Substitutions in a minibinder against an alpha/beta fold hydrolase

The target was an alpha/beta fold hydrolase from Pseudomonadota.

Target sequence: MAEQFLFDGPEGGPEGGPEGGPEGAVTVLLAHGAGAAIDTPFMNQMAQALASHGLRVARFEFDYMAARREGGPKRPPPKVEMLCDEYRAALEALPGSGRVILGGKSLGGRVASMIAEGADCAGVLCLGYPFHPQGKPEKLRVAHLARAERPVRIVQGTRDPFGTPEEVAGYRLSKAVSLQWLQDGDHDFKPRKRVTGRTQADLIAEAAAGTATWIAAL

Starting binder: MTKKEKKEFKELEKMFKKAKEKESLKLLEEFFEELDKNSELFSDFFDNNFEEYHKAFDKLKEIYK

Backbone model:
């Protein structure tokens, strides 16, 4: 059960919680990747970049990761059905009444995308979607994306080995799914600085700006 | 990943394969302890092997129960 959130963005806005501002703030609810906590440099930078666009960001940890903070043993992620249940519980526990975008990094984004059709959300944000295991492009994790009716935004590096532009162009994804490609980014949005002159922070900023534009058009 | 990390990841995948071939919960637990030492490899392993890990774990739990 997700009991704690790490918040960024309009906290002291107009009374009424996450609706801050005249039209209310959209909340982006973010889960983490399989081996990373919610407060890694990537997760902190991503949340702050999204918040700089006026979004409220709520981060939560799945139980297996949260337990590590109490000195407990490190455990693997549970089965995806359990993670889906935990994500639904986090959404239910999320304070406020504004529109919510479900999302996350890698595994967390995949889980968000799997529960979206039955959830009270405006859409889904996947940061580095793991379309297939590396080297096994036929083992696709897209069946639910082919049927998606809620908007799904996938922000993906063009050098992400879990799904490249050339591969994804051949997938049969729902029209509700859209891609933002980050040139030269890997699975963690890290470009090759020598080749591009850009940094991970630059690609995170680009991801946040594109996400804000996408949300505004929903 | 660095060349060192890629080599380490291959060794971890060999440990996982051995645990499955020997049908050994102890070897699977030893694998997880080694995997747990490096959070980037942890993420890479599960991004690649999420389904296979849980299939293997379920099979071994059934054998030992």
């Amino acid at each position: 059960m997700a009991e704690q959130f790490l918040f960024d963005g309009p906290e002291g806005g107009p009374e009424g919680g996450p609706e801050g501002g005249p039209e209310g703030a959209v909340t982006v609810l973010l889960a983490h990747g399989a081996g990373a906590a919610i407060d890694t440099p990537f997760m902190n930078q991503m949340a702050q970049a999204l918040a700089s666009h006026g979004l409220r960001v709520a981060r939560f940890e799945f139980d297996y990761m949260a337990a590590r903070r109490e000195g407990g043993p490190k455990r693997p992620p549970p089965k995806v059905e359990m993670l889906c249940d935990e994500y639904r519980a986090a959404l239910e526990a999320l304070p406020g009444s504004g529109r919510v975008i479900l999302g996350g990094k890698s595994l967390g984004g995949r889980v968000a995308s799997m529960i979206a059709e039955g959830a009270d959300c405006a859409g889904v944000l996947c940061l580095g979607y793991p379309f297939h295991p590396q080297g096994k492009p036929e083992k696709l994790r897209v069946a639910h994306l082919a049927r998606a009716e809620r908007p799904v935004r996938i922000v993906q590096g063009t050098r992400d080995p879990f799904g490249t532009p050339e591969e994804v162009a051949g997938y049969r994804l729902s029209k509700a799914v859209s891609l933002q490609w980050l040139q030269d980014g890997d699975h963690d949005f890290k470009p090759r600085k020598r080749v591009t002159g850009r940094t991970q922070a630059d690609l995170i900023a680009e991801a946040a700006a594109g996400t804000a534009t996408w949300i505004a058009a929903l | 990943m660095t060349k060192k990390e890629k080599k380490e990841f291959k060794e971890l995948e060999k440990m996982f394969k051995k645990a499955k071939e020997k049908e050994s919960l102890k070897l699977l637990e030893e694998f997880f302890e080694e995997l747990d030492k490096n959070s980037e490899l942890f993420s890479d392993f599960f991004d690649n092997n999420f389904e296979e890990y849980h299939k293997a774990f379920d099979k071994l739990k059934e054998i030992y129960k």

All structures and changes in binding described here were computed, and none was measured.

The first mutant changed the binder from D to K at position 36, E to Q at 51 and H to D at 54, and predicted binding was far weaker. Binder D36 had formed a salt bridge with target R68, E51 had paired with R110 and R141, and H54 had hydrogen-bonded to the backbone of P77 and P78. The mutant could not be placed reliably, so lost charge pairing was only a plausible cause.

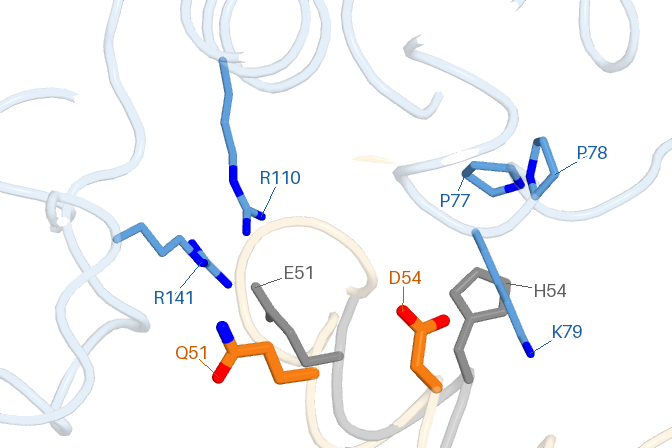
H to D at 54 and E to Q at 51 are overlaid on the earlier pose near target P77, P78, R110 and R141, with old side chains gray, new ones orange and target residues blue. In every panel, a dashed line is a polar contact in that particular model; the discussion ignores those that don't recur across predictions.

F to V at position 42, made on the starting design, was computed to be favorable. The phenylalanine had rested against target A34, G35, R68 and P77, whereas valine touched only G35, and binder F32 also lost contact with target K74. Fewer contacts did not explain the gain, though the ring may have been crowded. This mutant became the running best.

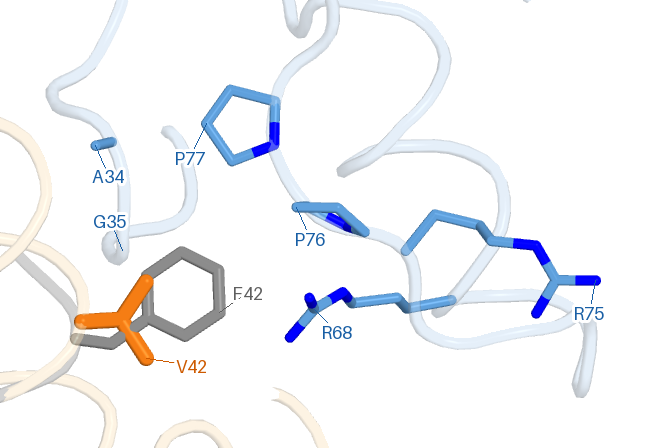
F to V at 42 is shown with target A34, G35, R68 and P77.

F to L at position 46, F to S at 50 and E to D at 51 were strongly disfavored by the calculation. Binder F46 had covered target A34, P76 and P77, while F50 had lain against P77, K79, V80, L83 and L107. Two rings were removed and the acid serving target R110 and R141 was shortened, but no dependable complex emerged to show which mattered.

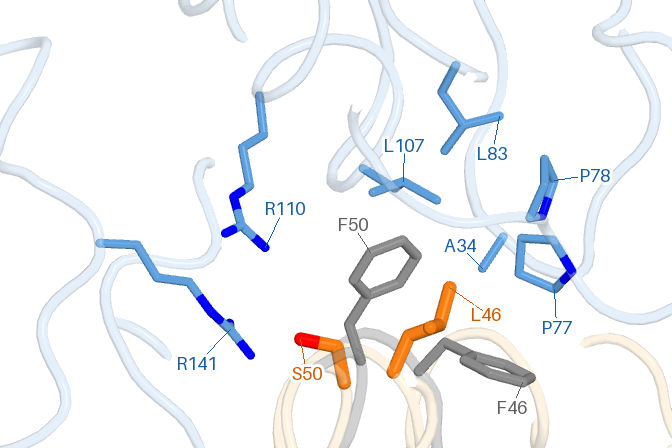
F to S at 50 and F to L at 46 are overlaid on the earlier pose near target A34, P77, L83 and L107.

S to D at position 43, D to N at 47 and Y to N at 64 were predicted to improve binding. Binder S43 had hydrogen-bonded to the backbone of target G35, and aspartate reached both A34 and G35, despite the nearby negative charge of target D188. Binder N47 kept the hydrogen bonds to target S106 and H187 and added packing against P130. A carboxylate accepts backbone hydrogen bonds well, and a neutral amide is easier to bury than an acid, so either could have helped. Position 64 made no lasting contact before or after. All three were carried into the running best.

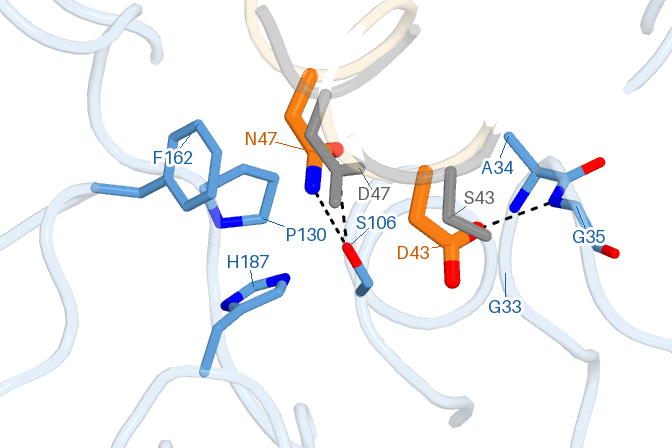
D to N at 47 and S to D at 43 appear with target A34, G35, S106, P130 and H187.

For D to F at position 44, N to Y at 47 and D to W at 58, the predicted effect was strongly negative. Binder F44 settled against target F162, and Y47 added hydrogen bonds to the backbone of target A34 and L107 but lost the one to H187. Binder W58 only leaned on target K79, where aspartate had made a salt bridge. The added bulk apparently did not repay the lost polar interactions.

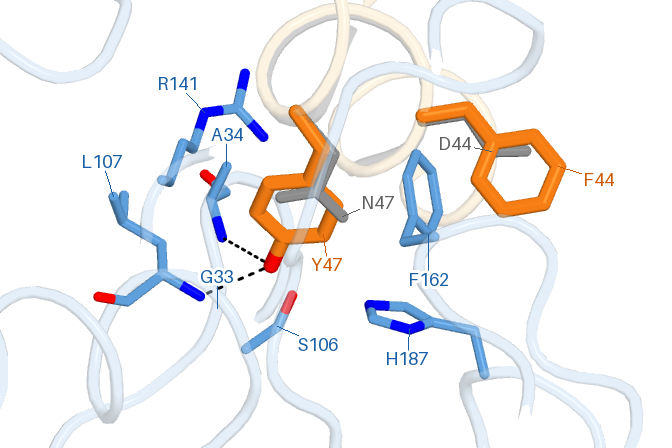
N to Y at 47 and D to F at 44 are shown with target A34, S106, L107, F162 and H187.

Predicted binding was weaker with S to P at position 39, L to V at 41 and F to D at 50. Binder D50 exchanged the ring's packing for salt bridges to target R110 and R141, E52 gained one to target K136, and H54 lost its hydrogen bond to target P78. Position 39 still only grazed target G35, and 41 had no regular partner. This mutant alone could not assign the blame.

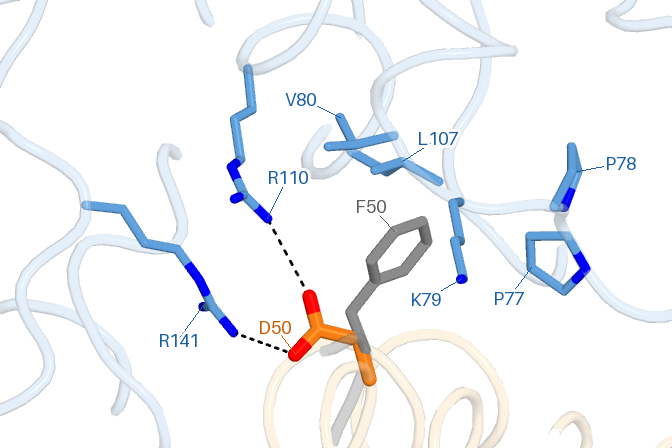
F to D at 50 appears among target P77, K79, V80, L107, R110 and R141.

E to D at position 40, F to Y at 50 and H to E at 54 were computed to be highly unfavorable. The shorter acid at 40 lost a salt bridge to target K190 while staying near the like-charged D188. Binder Y50 gained a hydrogen bond to the backbone of target P78 but left V80 and L83, and E54 bonded to the target backbone at V80 instead of P77 and P78. The new bonds seemed a poor trade for the old arrangement.

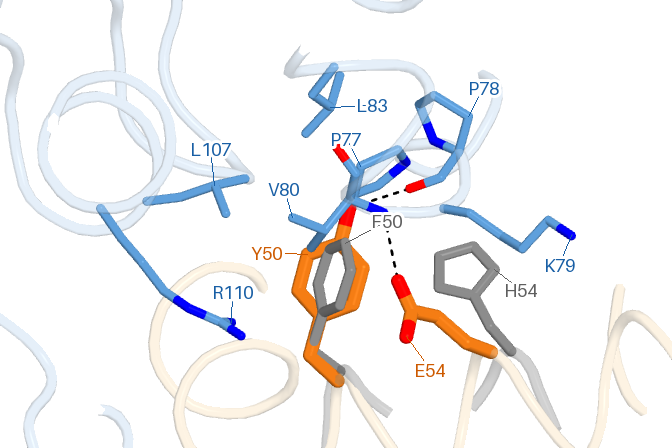
F to Y at 50 and H to E at 54 are shown with target P77, P78, K79, V80 and L83.

D to P at position 44, E to W at 51 and H to W at 54 were predicted to impair binding severely. Binder D44 had only brushed target Q134 and F162, but proline can distort a helix, and tryptophan at 51 had no charge to offer target R110 and R141. These explanations remained guesses, since the binder's placement was uncertain.

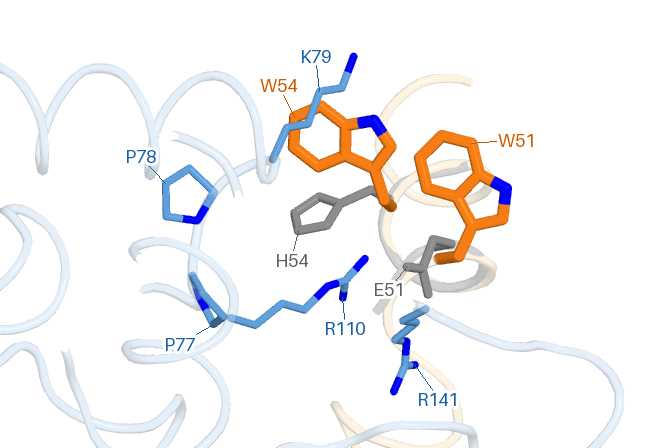
H to W at 54 and E to W at 51 are overlaid on the earlier pose near target P77, P78, K79, R110 and R141.

The calculation heavily disfavored V to T at position 42, F to V at 50 and D to W at 58. Binder V42 had touched target A34 and G35 in the running best, and threonine kept only G35. Valine at 50 made no persistent contact, and W58 hardly reached target K79. Losing both packing and a salt bridge with little in return was the likely cost.

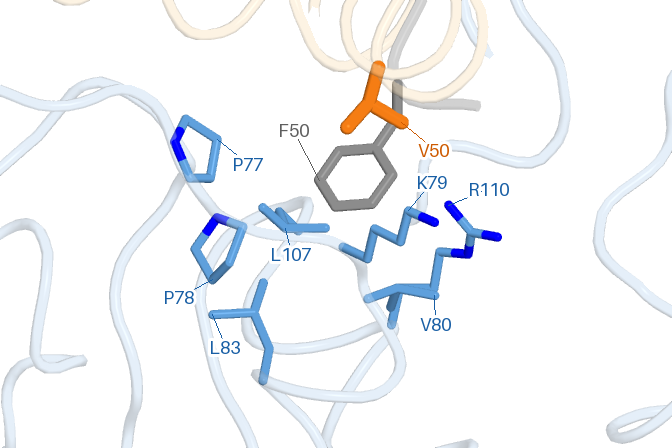
F to V at 50 is drawn beside target P77, K79, V80, L83 and L107.

With E to K at position 40, N to D at 48 and H to Q at 54, predicted binding was much weaker. Binder K40 turned the repulsion with target D188 into a salt bridge but gave up the one to K190. Binder D48 kept its hydrogen bond to the backbone of target Q134 while losing contact with F162, and Q54 bonded to target P77 but no longer to P78. Relieving one charge conflict was evidently not enough.

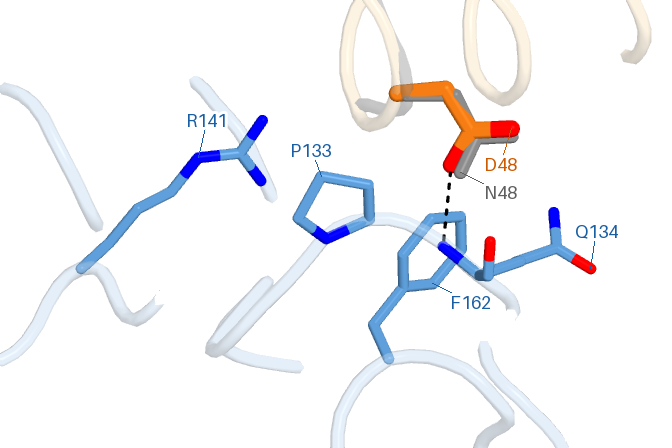
N to D at 48 is shown with target P133, Q134, R141 and F162.

L to V at position 41, tried alone, had a negative predicted effect. Neither side chain consistently touched the target, and the one new contact, between binder D44 and target F162, did not account for the decline. Valine favors helices less than leucine does, so the cost may have arisen within the binder's own fold.

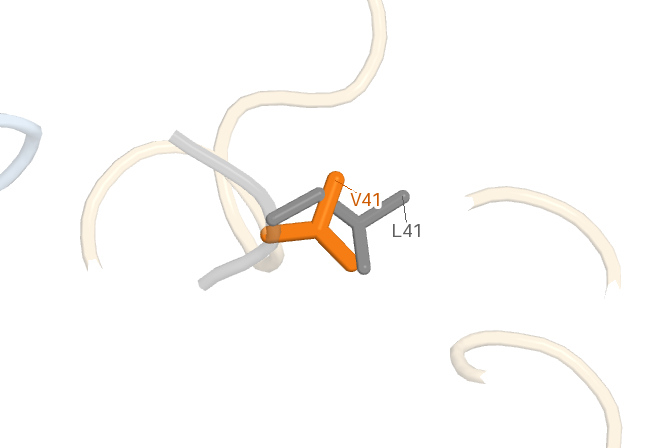
L to V at 41 is shown with no target residue close enough to draw.

D to L at position 43, N to H at 48 and H to M at 54 were computed to be very unfavorable. The original residues had all hydrogen-bonded to the target backbone: D43 at A34 and G35, N48 at Q134, and H54 at P77 and P78. Leucine and methionine side chains are poorly equipped for that job, which may be why no trustworthy binding mode was found.

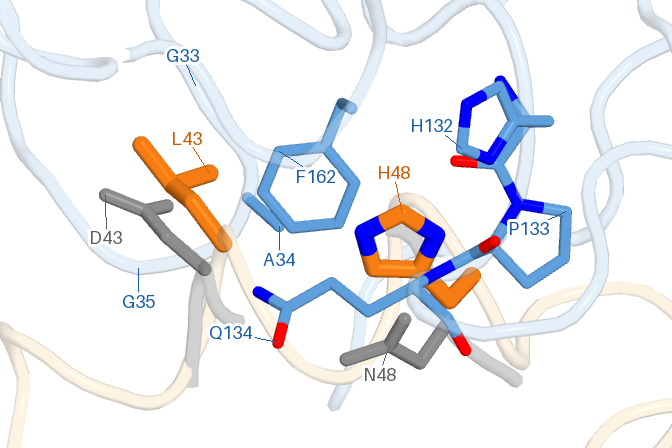
D to L at 43 and N to H at 48 are overlaid on the earlier pose near target A34, G35, Q134 and F162.

S to P at position 39, on its own, left predicted binding about the same. Both residues merely skimmed target G35, so there was little contact to lose, and proline is often tolerated near the beginning of a helix. The substitution was not carried forward.

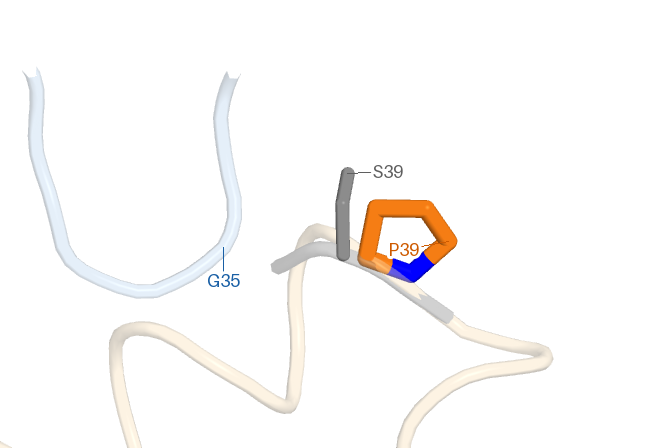
S to P at 39 appears next to target G35.

The predicted effect of D to E at position 43, F to I at 46 and N to I at 47 was large and negative. Binder E43 reached target S106 but lost the backbone bond to G35, I46 lost target P76, and I47 could not hydrogen-bond to target S106 or H187. Binder N48 and F50 also lost some packing, suggesting a wider disturbance that new contacts from binder F32 and D36 to target K74 did not offset.

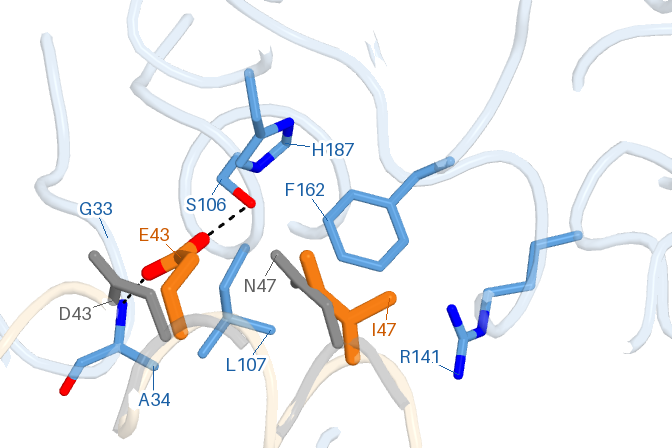
N to I at 47 and D to E at 43 are shown with target G33, A34, S106, F162 and H187.

H to Y at position 54 was predicted to impair binding. Tyrosine lay against target P77, P78 and K79 and kept the hydrogen bond to the P77 backbone, but lost the one to P78. As a lone substitution, it suggested that histidine's fit to both backbone sites was worth more than a larger ring.

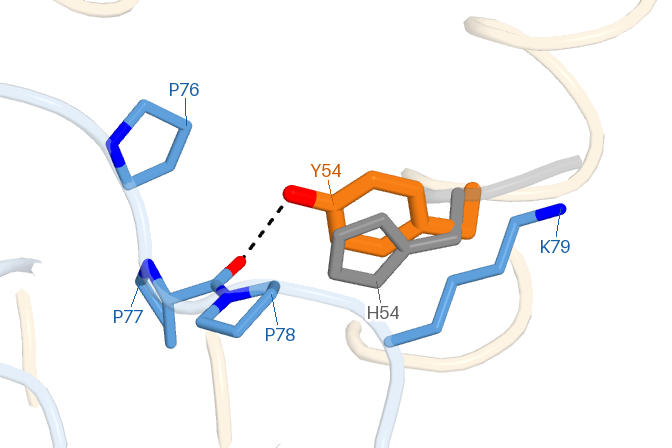
H to Y at 54 is drawn with target P76, P77, P78 and K79.

F to D at position 50, by itself, was computed to be roughly neutral. Packing against the target patch around V80, L83 and L107 gave way to salt bridges with R110 and R141. Binder E52 again paired with target K136, and H54 lost its bond to target P78. Charge pairing appeared to compensate for the ring, though the substitution was not kept. With proline at 39 also neutral, valine at 41 was the likeliest cause of the earlier decline when all three were combined.

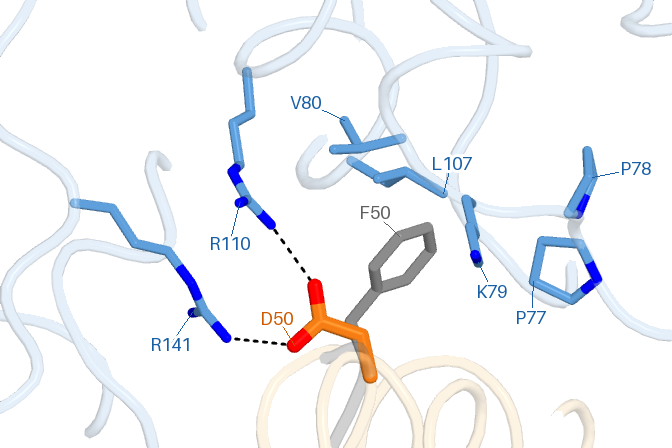
F to D at 50 is shown with target P77, V80, L107, R110 and R141.

The best design overall was the fourth mutant, carrying F to V at position 42, S to D at 43, D to N at 47 and Y to N at 64. Its predicted binding was far stronger than the starting binder's, and its interface was modelled with confidence.

Final binder: MTKKEKKEFKELEKMFKKAKEKESLKLLEEFFEELDKNSELVDDFFNNNFEEYHKAFDKLKEINK

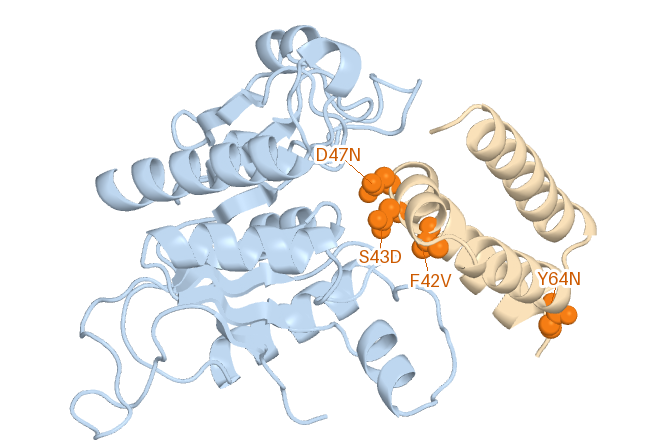
The whole final complex shows the target in pale blue and the binder in pale orange, with side chains that differ from the start as orange spheres.

The predictions favored a binder helix that offered well-fitted polar groups to the target's loops. These were aspartate at 43 for the backbone of target A34 and G35, asparagine at 47 for S106 and H187, asparagine at 48 for Q134, and histidine at 54 for the backbone of P77 and P78. Of these positions, only 54 was tested alone. Valine was preferred to phenylalanine at 42, while binder F46 supplied a ring against target A34, P76 and P77. Position 50 accepted either phenylalanine for the hydrophobic patch or aspartate for the neighboring arginines.

Around that center, the favored design met the target's basic residues with acids: binder D36 with R68, E40 with K190, E51 with R110 and R141, E52 with K139, and D58 with K79. The predictions argued against valine at 41 and tyrosine at 54. They also disfavored combinations that stripped away those salt bridges or put large or nonpolar side chains in place of the hydrogen-bonding residues, even when new contacts appeared.